An arginine, long and positively charged, stands out at the binding site on the anti-sigma factor antagonist from Victivallis. The rest of this largely helical surface mixes hydrophobic side chains with small polar ones, a lysine and a second arginine.

The target sequence, which may be one domain of the protein, is: MELDFKSENGVTVLTMSGRLDSATSGPAEQKISEELSRGGSWIVLMRDLEYVSSAGLRVFLLMAKRLRAAGGKLALAEPAPGVREVLDISGFSTIFTICGDLNDARTALQ

The starting design, a minibinder of 79 residues, is: MSKVEKFFKKMGITDYDKDEVERGVAAKVVNEDGMFLIFVGNTLAFKDGDEEIIVDLDDEDADEELEEVKKIIDKRLSQ

Computed backbone of the complex, before any changes:
């Protein structure tokens, strides 16, 4: 599981690559928590995210909670079909803004 | 009893799948007029229209946030 953080104009794009599962979720949550001091709104770019488990879904909930507490927003962008299905079945599409590409996610956060 | 089950009892929610709660799998408690409650493990997300509240039941301020969710639910149900 690799995490890449790029911030520009008050928006942080977190690119997640690999698998977000019970083994990788704890370390990922820790690293994300350290980076939340960047502030602003975030986009999780899921282009290279191959798999997400229930433990991984919890990471997104905790991100959203912390970002909202600081006045920011969270969007999810470019989930592969399998990951998108997990998000839909889990009810995340009722809670999160999920966009098919990064530019739409940037627009949604305005 | 798990933290999620304690919350459900506090809210008067009895129609839930106990096996899903014990496994910590994402689940939805369906509302009838646009309220949604989902959980993953001990983390809950509640939405009612524009009201969105996310509660980490493991946090020290969780009880305060749960009371806010309860107020919204009670208001909707008291009509």
């Amino acid at each position: 599981m690799e995490l890449d953080f790029k911030s520009e104009n008050g928006v942080t794009v977190l690119t997640m690559s690999g698998r977000l599962d019970s083994a990788t979720s704890g370390p990922a949550e820790q690293k994300i928590s350290e980076e939340l001091s960047r502030g602003g709104s975030w986009i999780v770019l899921m282009r290279d995210l191959e798999y997400v488990s229930s433990a991984g879904l919890r990471v997104f909930l905790l991100m959203a909670k912390r970002l909202r507490a600081a006045g920011g927003k969270l969007a999810l962008a470019e989930p592969a079909p399998g990951v998108r299905e997990v998000l839909d079945i889990s009810g995340f599409s009722t809670i999160f803004t999920i966009c098919g590409d990064l530019n739409d996610a940037r627009t949604a956060l305005q | 009893m798990s933290k999620v089950e304690k919350f459900f009892k506090k809210m008067g929610i009895t129609d839930y799948d106990k096996d899903e709660v014990e496994r910590g799998v994402a689940a939805k408690v369906v509302n009838e007029d646009g309220m949604f409650l989902i959980f993953v493990g001990n983390t809950l997300a509640f939405k009612d229209g524009d009201e969105e509240i996310i509660v980490d039941l493991d946090d020290e301020d969780a009880d305060e946030e749960l009371e806010e969710v309860k107020k919204i639910i009670d208001k909707r149900l008291s009509q």

That arginine is the target's Arg58, and the binder meets it and its neighbours mainly through beta strands. Each design below is compared with its parent, the best design so far. All structures and binding effects are computed, not measured, and may be mistaken.

## Position 26

What happens if we change the binder's alanine 26 to proline? Predicted affinity stays about the same. In this loop, alanine touches the target's Ser90, whereas proline lies against the target's Ser54 and Leu57. One small contact seems to be traded for others of similar worth, and the parent stays.

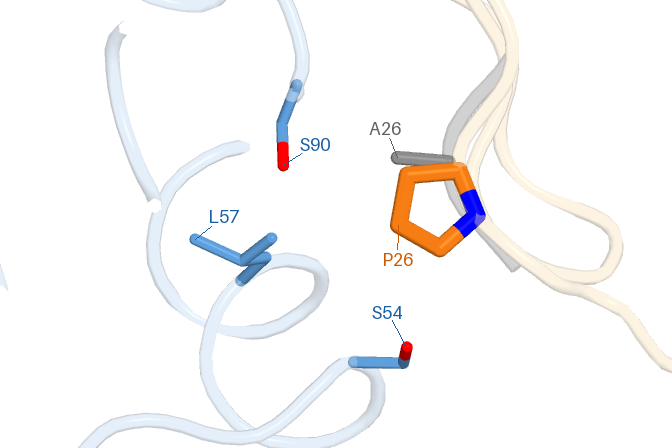
Alanine 26 to proline near the target's Ser54, Leu57 and Ser90, with the old side chain gray, the new one orange and target residues blue. The close-ups each come from a single predicted structure, whose polar contacts are dashed; the text follows the consensus of the predictions, so the two can differ.

## Position 47

Does it matter if the third strand's lysine 47 goes to glutamine? It does: predicted affinity is lower. The lysine rests against the target's Ile95, and the variant has no reliable placement on the target. Glutamine may offer isoleucine less hydrocarbon than lysine's long stem, though the lost charge could also matter. We drop the swap.

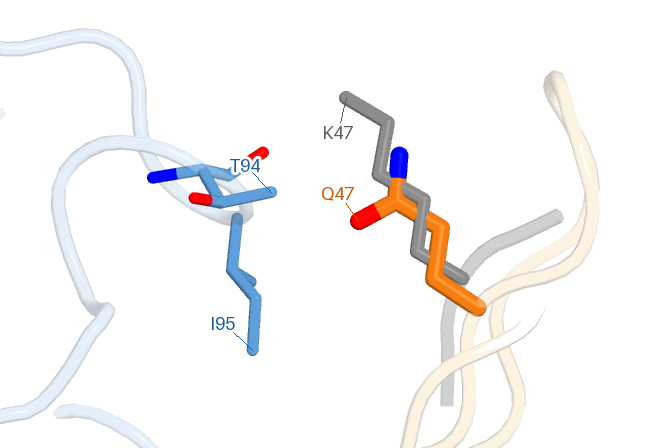
Lysine 47 to glutamine, with the target's Thr94 and Ile95.

## Positions 54 and 65

What about two binder swaps together, isoleucine 54 to lysine and glutamate 65 to alanine? Predicted affinity is far lower, and no convincing complex emerges. In the parent, the isoleucine sits against the target's Ala64 and Lys65, with a backbone hydrogen bond to that lysine, while the glutamate forms a salt bridge to it. The pair adds a positive charge near the target's own and removes a negative one. Either change could be responsible, and neither is kept.

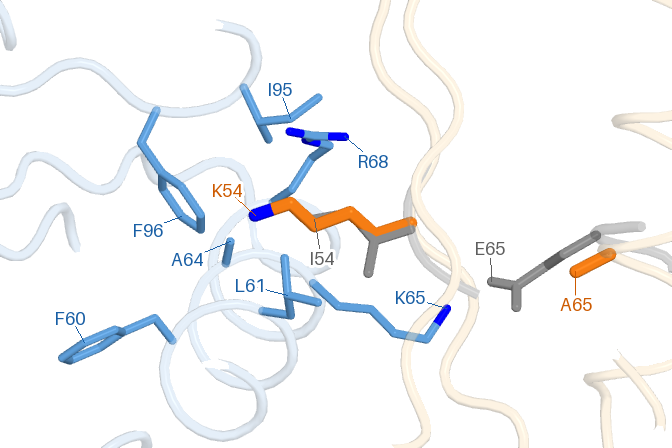
Isoleucine 54 to lysine and glutamate 65 to alanine, laid onto the parent's pose, with target residues including Leu61, Ala64, Lys65 and Arg68.

## Position 59

Suppose we lengthen a loop acid, changing aspartate 59 to glutamate? Predicted affinity hardly moves. Both side chains only graze the target's Lys65, so the same charge with a little more reach apparently adds nothing. The parent is retained.

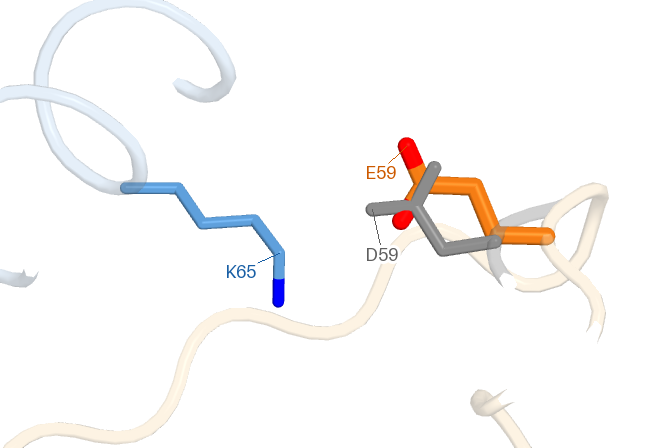
Aspartate 59 to glutamate beside the target's Lys65.

## Positions 43 and 47

How does the third strand take threonine 43 to glutamate along with lysine 47 to leucine? The design has a much lower predicted affinity, and its position on the target is uncertain. The binder's Thr43 hydrogen-bonds to the target's Arg58 and touches both it and Leu61, while the binder's Lys47 meets the target's Ile95. An acid near arginine sounds attractive, but this one might also press its charge against leucine. We cannot separate that from the loss of the lysine, and both swaps are discarded.

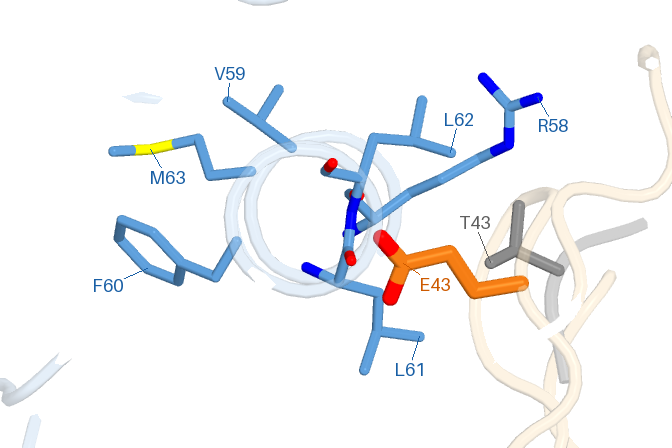
Threonine 43 to glutamate, laid onto the parent's pose, with target residues including Arg58, Leu61 and Leu62.

## Positions 40 and 47

And valine 40 to glutamate, combined with lysine 47 to glutamine? Here predicted affinity is far lower, with no dependable pose. The valine, on the second strand, nestles among the target's Ser54, Leu57, Arg58, Leu61 and Phe92. The glutamine swap alone costs less than this pair, so the glutamate probably adds harm, plausibly by burying a charge among hydrophobic groups. We keep the parent.

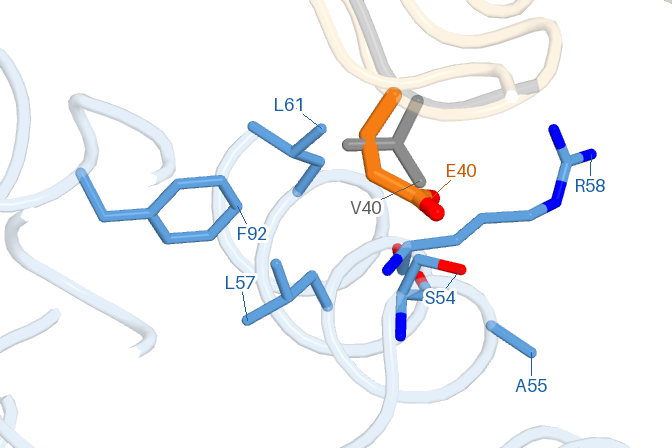
Valine 40 to glutamate among the target's Ser54, Leu57, Arg58, Leu61 and Phe92.

## Position 45

What follows from changing alanine 45 to lysine? This single swap leaves predicted affinity much lower and the complex poorly defined. Alanine's methyl group projects from the third strand onto the target's Ile95. A long, charged side chain likely fits neither the space nor its oily character, so alanine stays.

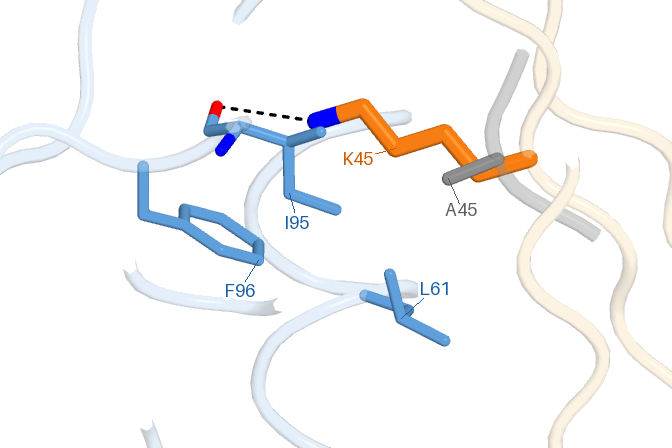
Alanine 45 to lysine, with the target's Leu61, Ile95 and Phe96.

## Positions 25 and 52

Now take valine 25 to histidine and glutamate 52 to tyrosine: where does that leave us? Predicted affinity is essentially unchanged. The valine has no lasting target contact, but histidine hydrogen-bonds to the target's Ser54. Tyrosine still leans on the target's Arg68, while giving up the glutamate's salt bridge and backbone hydrogen bond to it. Elsewhere, the binder's Asp59 gains a salt bridge to the target's Lys65. Gains and losses may cancel, and the parent stands.

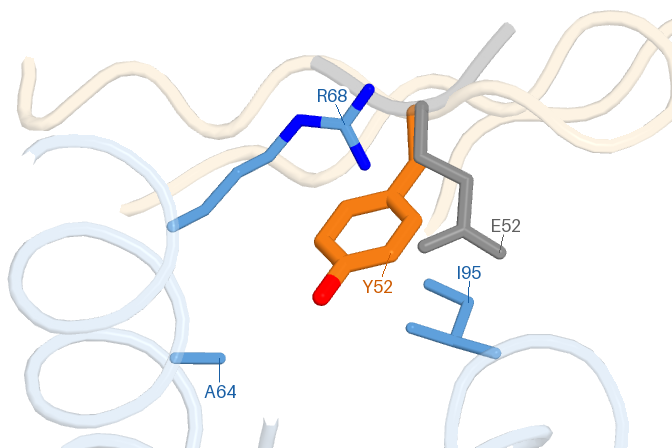
Glutamate 52 to tyrosine, with the target's Ala64, Arg68 and Ile95.

## Positions 26 and 41

What if alanine 26 to proline is paired with glycine 41 to glutamine? Predicted affinity is higher, and this design becomes the parent. Proline touches the target's Ser90, as alanine does. Glycine has no steady partner, but glutamine reaches from its loop across the target's Ser54, Ala55 and Arg58, with a backbone hydrogen bond to the arginine. The binder's neighbouring Val40 lets go of the target's Leu57 and Arg58.

Since proline alone makes little difference, the glutamine probably supplies the gain, although it may need the proline to do so. Its uncharged, polar side chain suits a spot between serine and arginine.

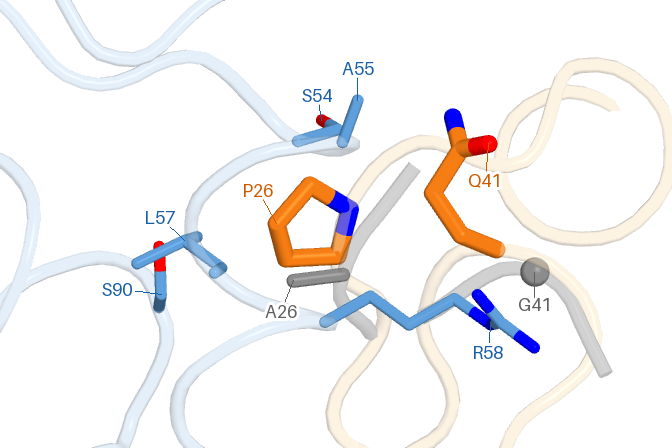
Glycine 41 to glutamine and alanine 26 to proline, with the target's Ser54, Ala55, Leu57, Arg58 and Ser90.

## Position 54

What does a larger hydrophobic group do, as in isoleucine 54 to tryptophan? It gives a far lower predicted affinity, without a trustworthy pose. In this parent, the fourth-strand isoleucine fits against the target's Leu61, Ala64 and Lys65, and its backbone hydrogen-bonds to the lysine. The broad indole ring may be too bulky for that stretch of helix. Isoleucine is kept.

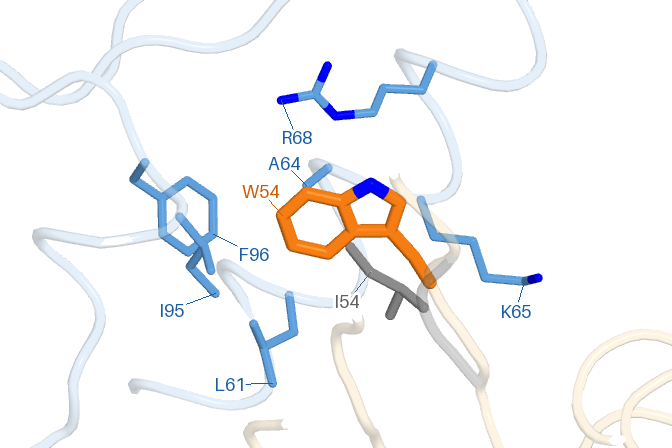
Isoleucine 54 to tryptophan, with target residues including Leu61, Ala64, Lys65 and Arg68.

## Positions 36 and 55

How do phenylalanine 36 to isoleucine and valine 55 to proline fare together? Predicted affinity is a great deal lower, and the binder finds no clear placement. The phenylalanine contacts the target's Thr94, while the valine only brushes the target's Lys65. Proline lacks a backbone amide hydrogen and could distort the fourth strand, which carries several target contacts. That remains a guess with two swaps present, and we keep neither.

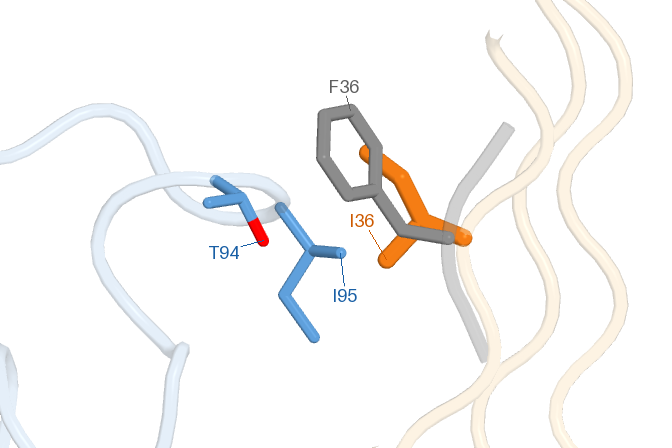
Phenylalanine 36 to isoleucine beside the target's Thr94 and Ile95.

## Position 33

Does removing a loop charge, aspartate 33 to asparagine, register? Predicted affinity stays roughly level. Neither residue holds a contact with the target. A hydrogen bond appears between the binder's Gln41 and the target's Ser54, but brings no clear benefit, so we continue with the same parent.

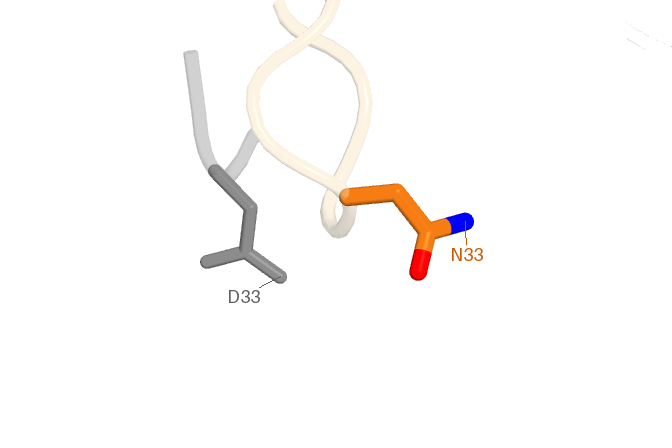
Aspartate 33 to asparagine, with no target residue near enough to draw.

## Positions 10 and 36

What comes of lysine 10 to glutamate together with phenylalanine 36 to asparagine? The pair has a higher predicted affinity and gives us a new parent. Position 10, in the binder's first helix, has no steady target contact either way. Asparagine meets the target's Thr94 just as phenylalanine does, so an aromatic ring seems unnecessary beside this polar residue.

The binder's Ala45 gains contact with the target's Ile95, and the binder's Lys47 hydrogen-bonds to that isoleucine's backbone, while the binder's Val40 loses the target's Phe92. The sheet may settle differently, or a more negative binder may suit this positive site. Neither swap can take the credit alone.

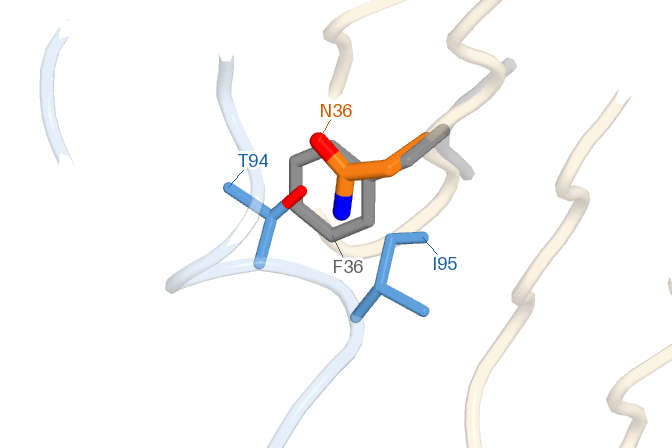
Phenylalanine 36 to asparagine beside the target's Thr94 and Ile95.

## Position 24

Is a change as small as glycine 24 to serine felt? Yes, predicted affinity is lower. The glycine skims the target's Ser54, and serine makes no stable contact. Meanwhile, the binder's Pro26 picks up the target's Ser54, and the target's Leu61 exchanges the binder's Ala45 for Val40. These shifts do not clearly explain the loss; perhaps the loop needs glycine's backbone freedom. The glycine stays.

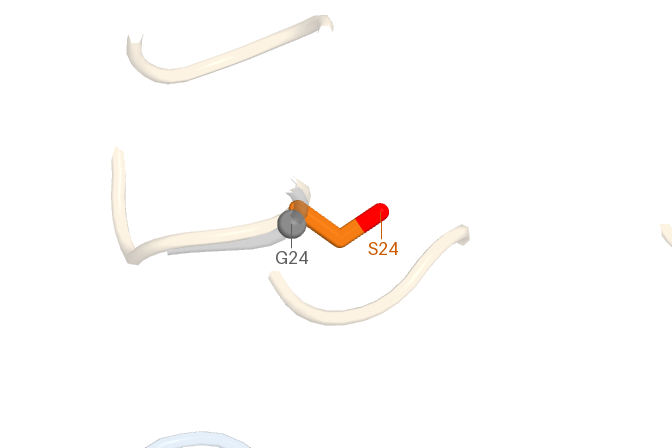
Glycine 24 to serine, with no target residue within drawing range.

## Positions 26 and 45

Where do proline 26 to serine and alanine 45 to valine take the design? To a far lower predicted affinity. Serine scarcely reaches the target's Ser90, which proline rests against. Valine keeps alanine's partners, the target's Leu61 and Ile95, but the binder's Ile38 loses the target's Phe92, its Ile54 loses the target's Leu61, and its Lys47 loses the backbone bond to the target's Ile95.

New contacts from the binder's Val40 and Gln41 evidently do not compensate. Valine may prop the sheet away from the target, consistent with the lysine result at position 45, but the serine could contribute too. Both are left behind.

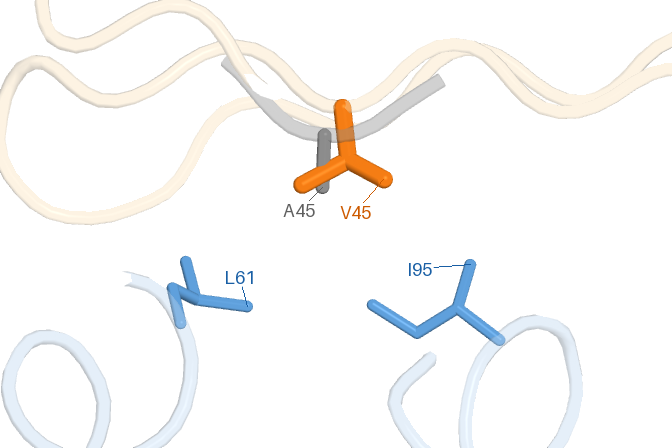
Alanine 45 to valine against the target's Leu61 and Ile95.

## Position 28

What does the first strand make of lysine 28 to isoleucine? Predicted affinity is higher, and the swap is carried forward. The lysine hydrogen-bonds to the backbone of the target's Ile89, whereas isoleucine lies against the target's Ser90 and Gly91. The binder's Val40 regains the target's Phe92, though the binder's Lys47 loses its hydrogen bond to the target's Ile95. A branched side chain suits a strand, and its snug fit over these small residues may be worth more than a flexible lysine's hydrogen bond.

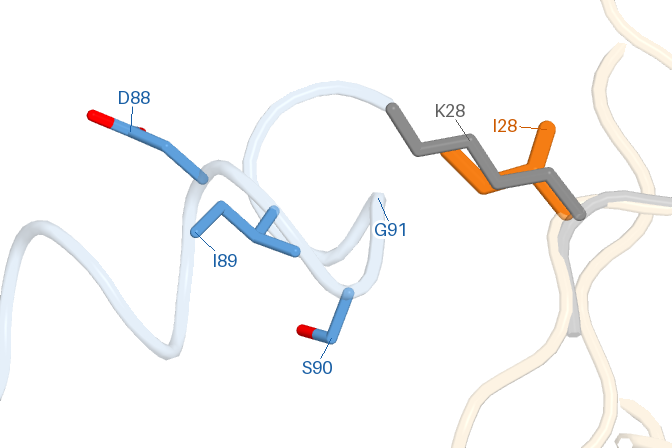
Lysine 28 to isoleucine, with the target's Asp88, Ile89, Ser90 and Gly91.

## What the target asks of a binder

This last design is the best overall, with a confidently modelled interface and a predicted affinity far higher than the start's. It carries five swaps: lysine 10 to glutamate, alanine 26 to proline, lysine 28 to isoleucine, phenylalanine 36 to asparagine and glycine 41 to glutamine.

Its sequence is: MSKVEKFFKEMGITDYDKDEVERGVPAIVVNEDGMNLIFVQNTLAFKDGDEEIIVDLDDEDADEELEEVKKIIDKRLSQ

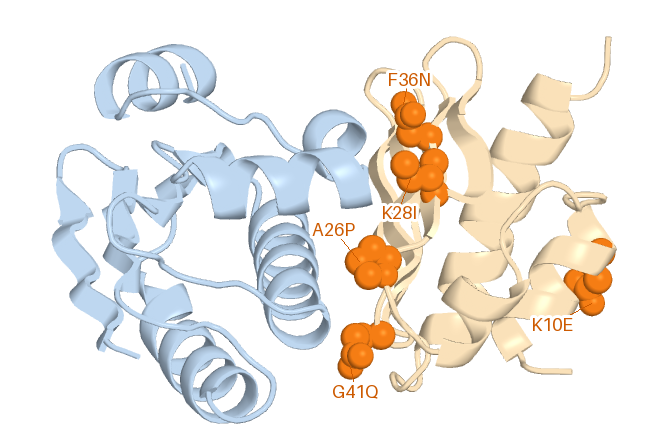
The whole final complex, with the target pale blue, the binder pale orange and the side chains that differ from the start as orange spheres.

The predictions favor a closely fitted hydrophobic centre. The binder's Ile38, Val40, Ala45 and Ile54 together cover the target's Leu61, Phe92 and Ile95, with the stem of the binder's Lys47 alongside. The binder's Pro26 and Ile28 extend this surface over the target's Leu57, Ser90 and Gly91.

Around that centre, the modelled interface is polar. The binder's Gln41, Thr43 and Asp56 engage the target's Arg58, and its Asn36 meets the target's Thr94. The binder's Glu52 and Glu65 pair with the target's Arg68 and Lys65 respectively, although the first of those salt bridges appears replaceable.

The predictions favor keeping glycine at binder position 24, lysine at 47, a small residue at 45 and a moderately sized hydrophobic one at 54. They argue against lysine at 45 and tryptophan at 54 and, less directly because the evidence comes from paired swaps, against charge at 40, 43 or 54 and proline within the fourth strand.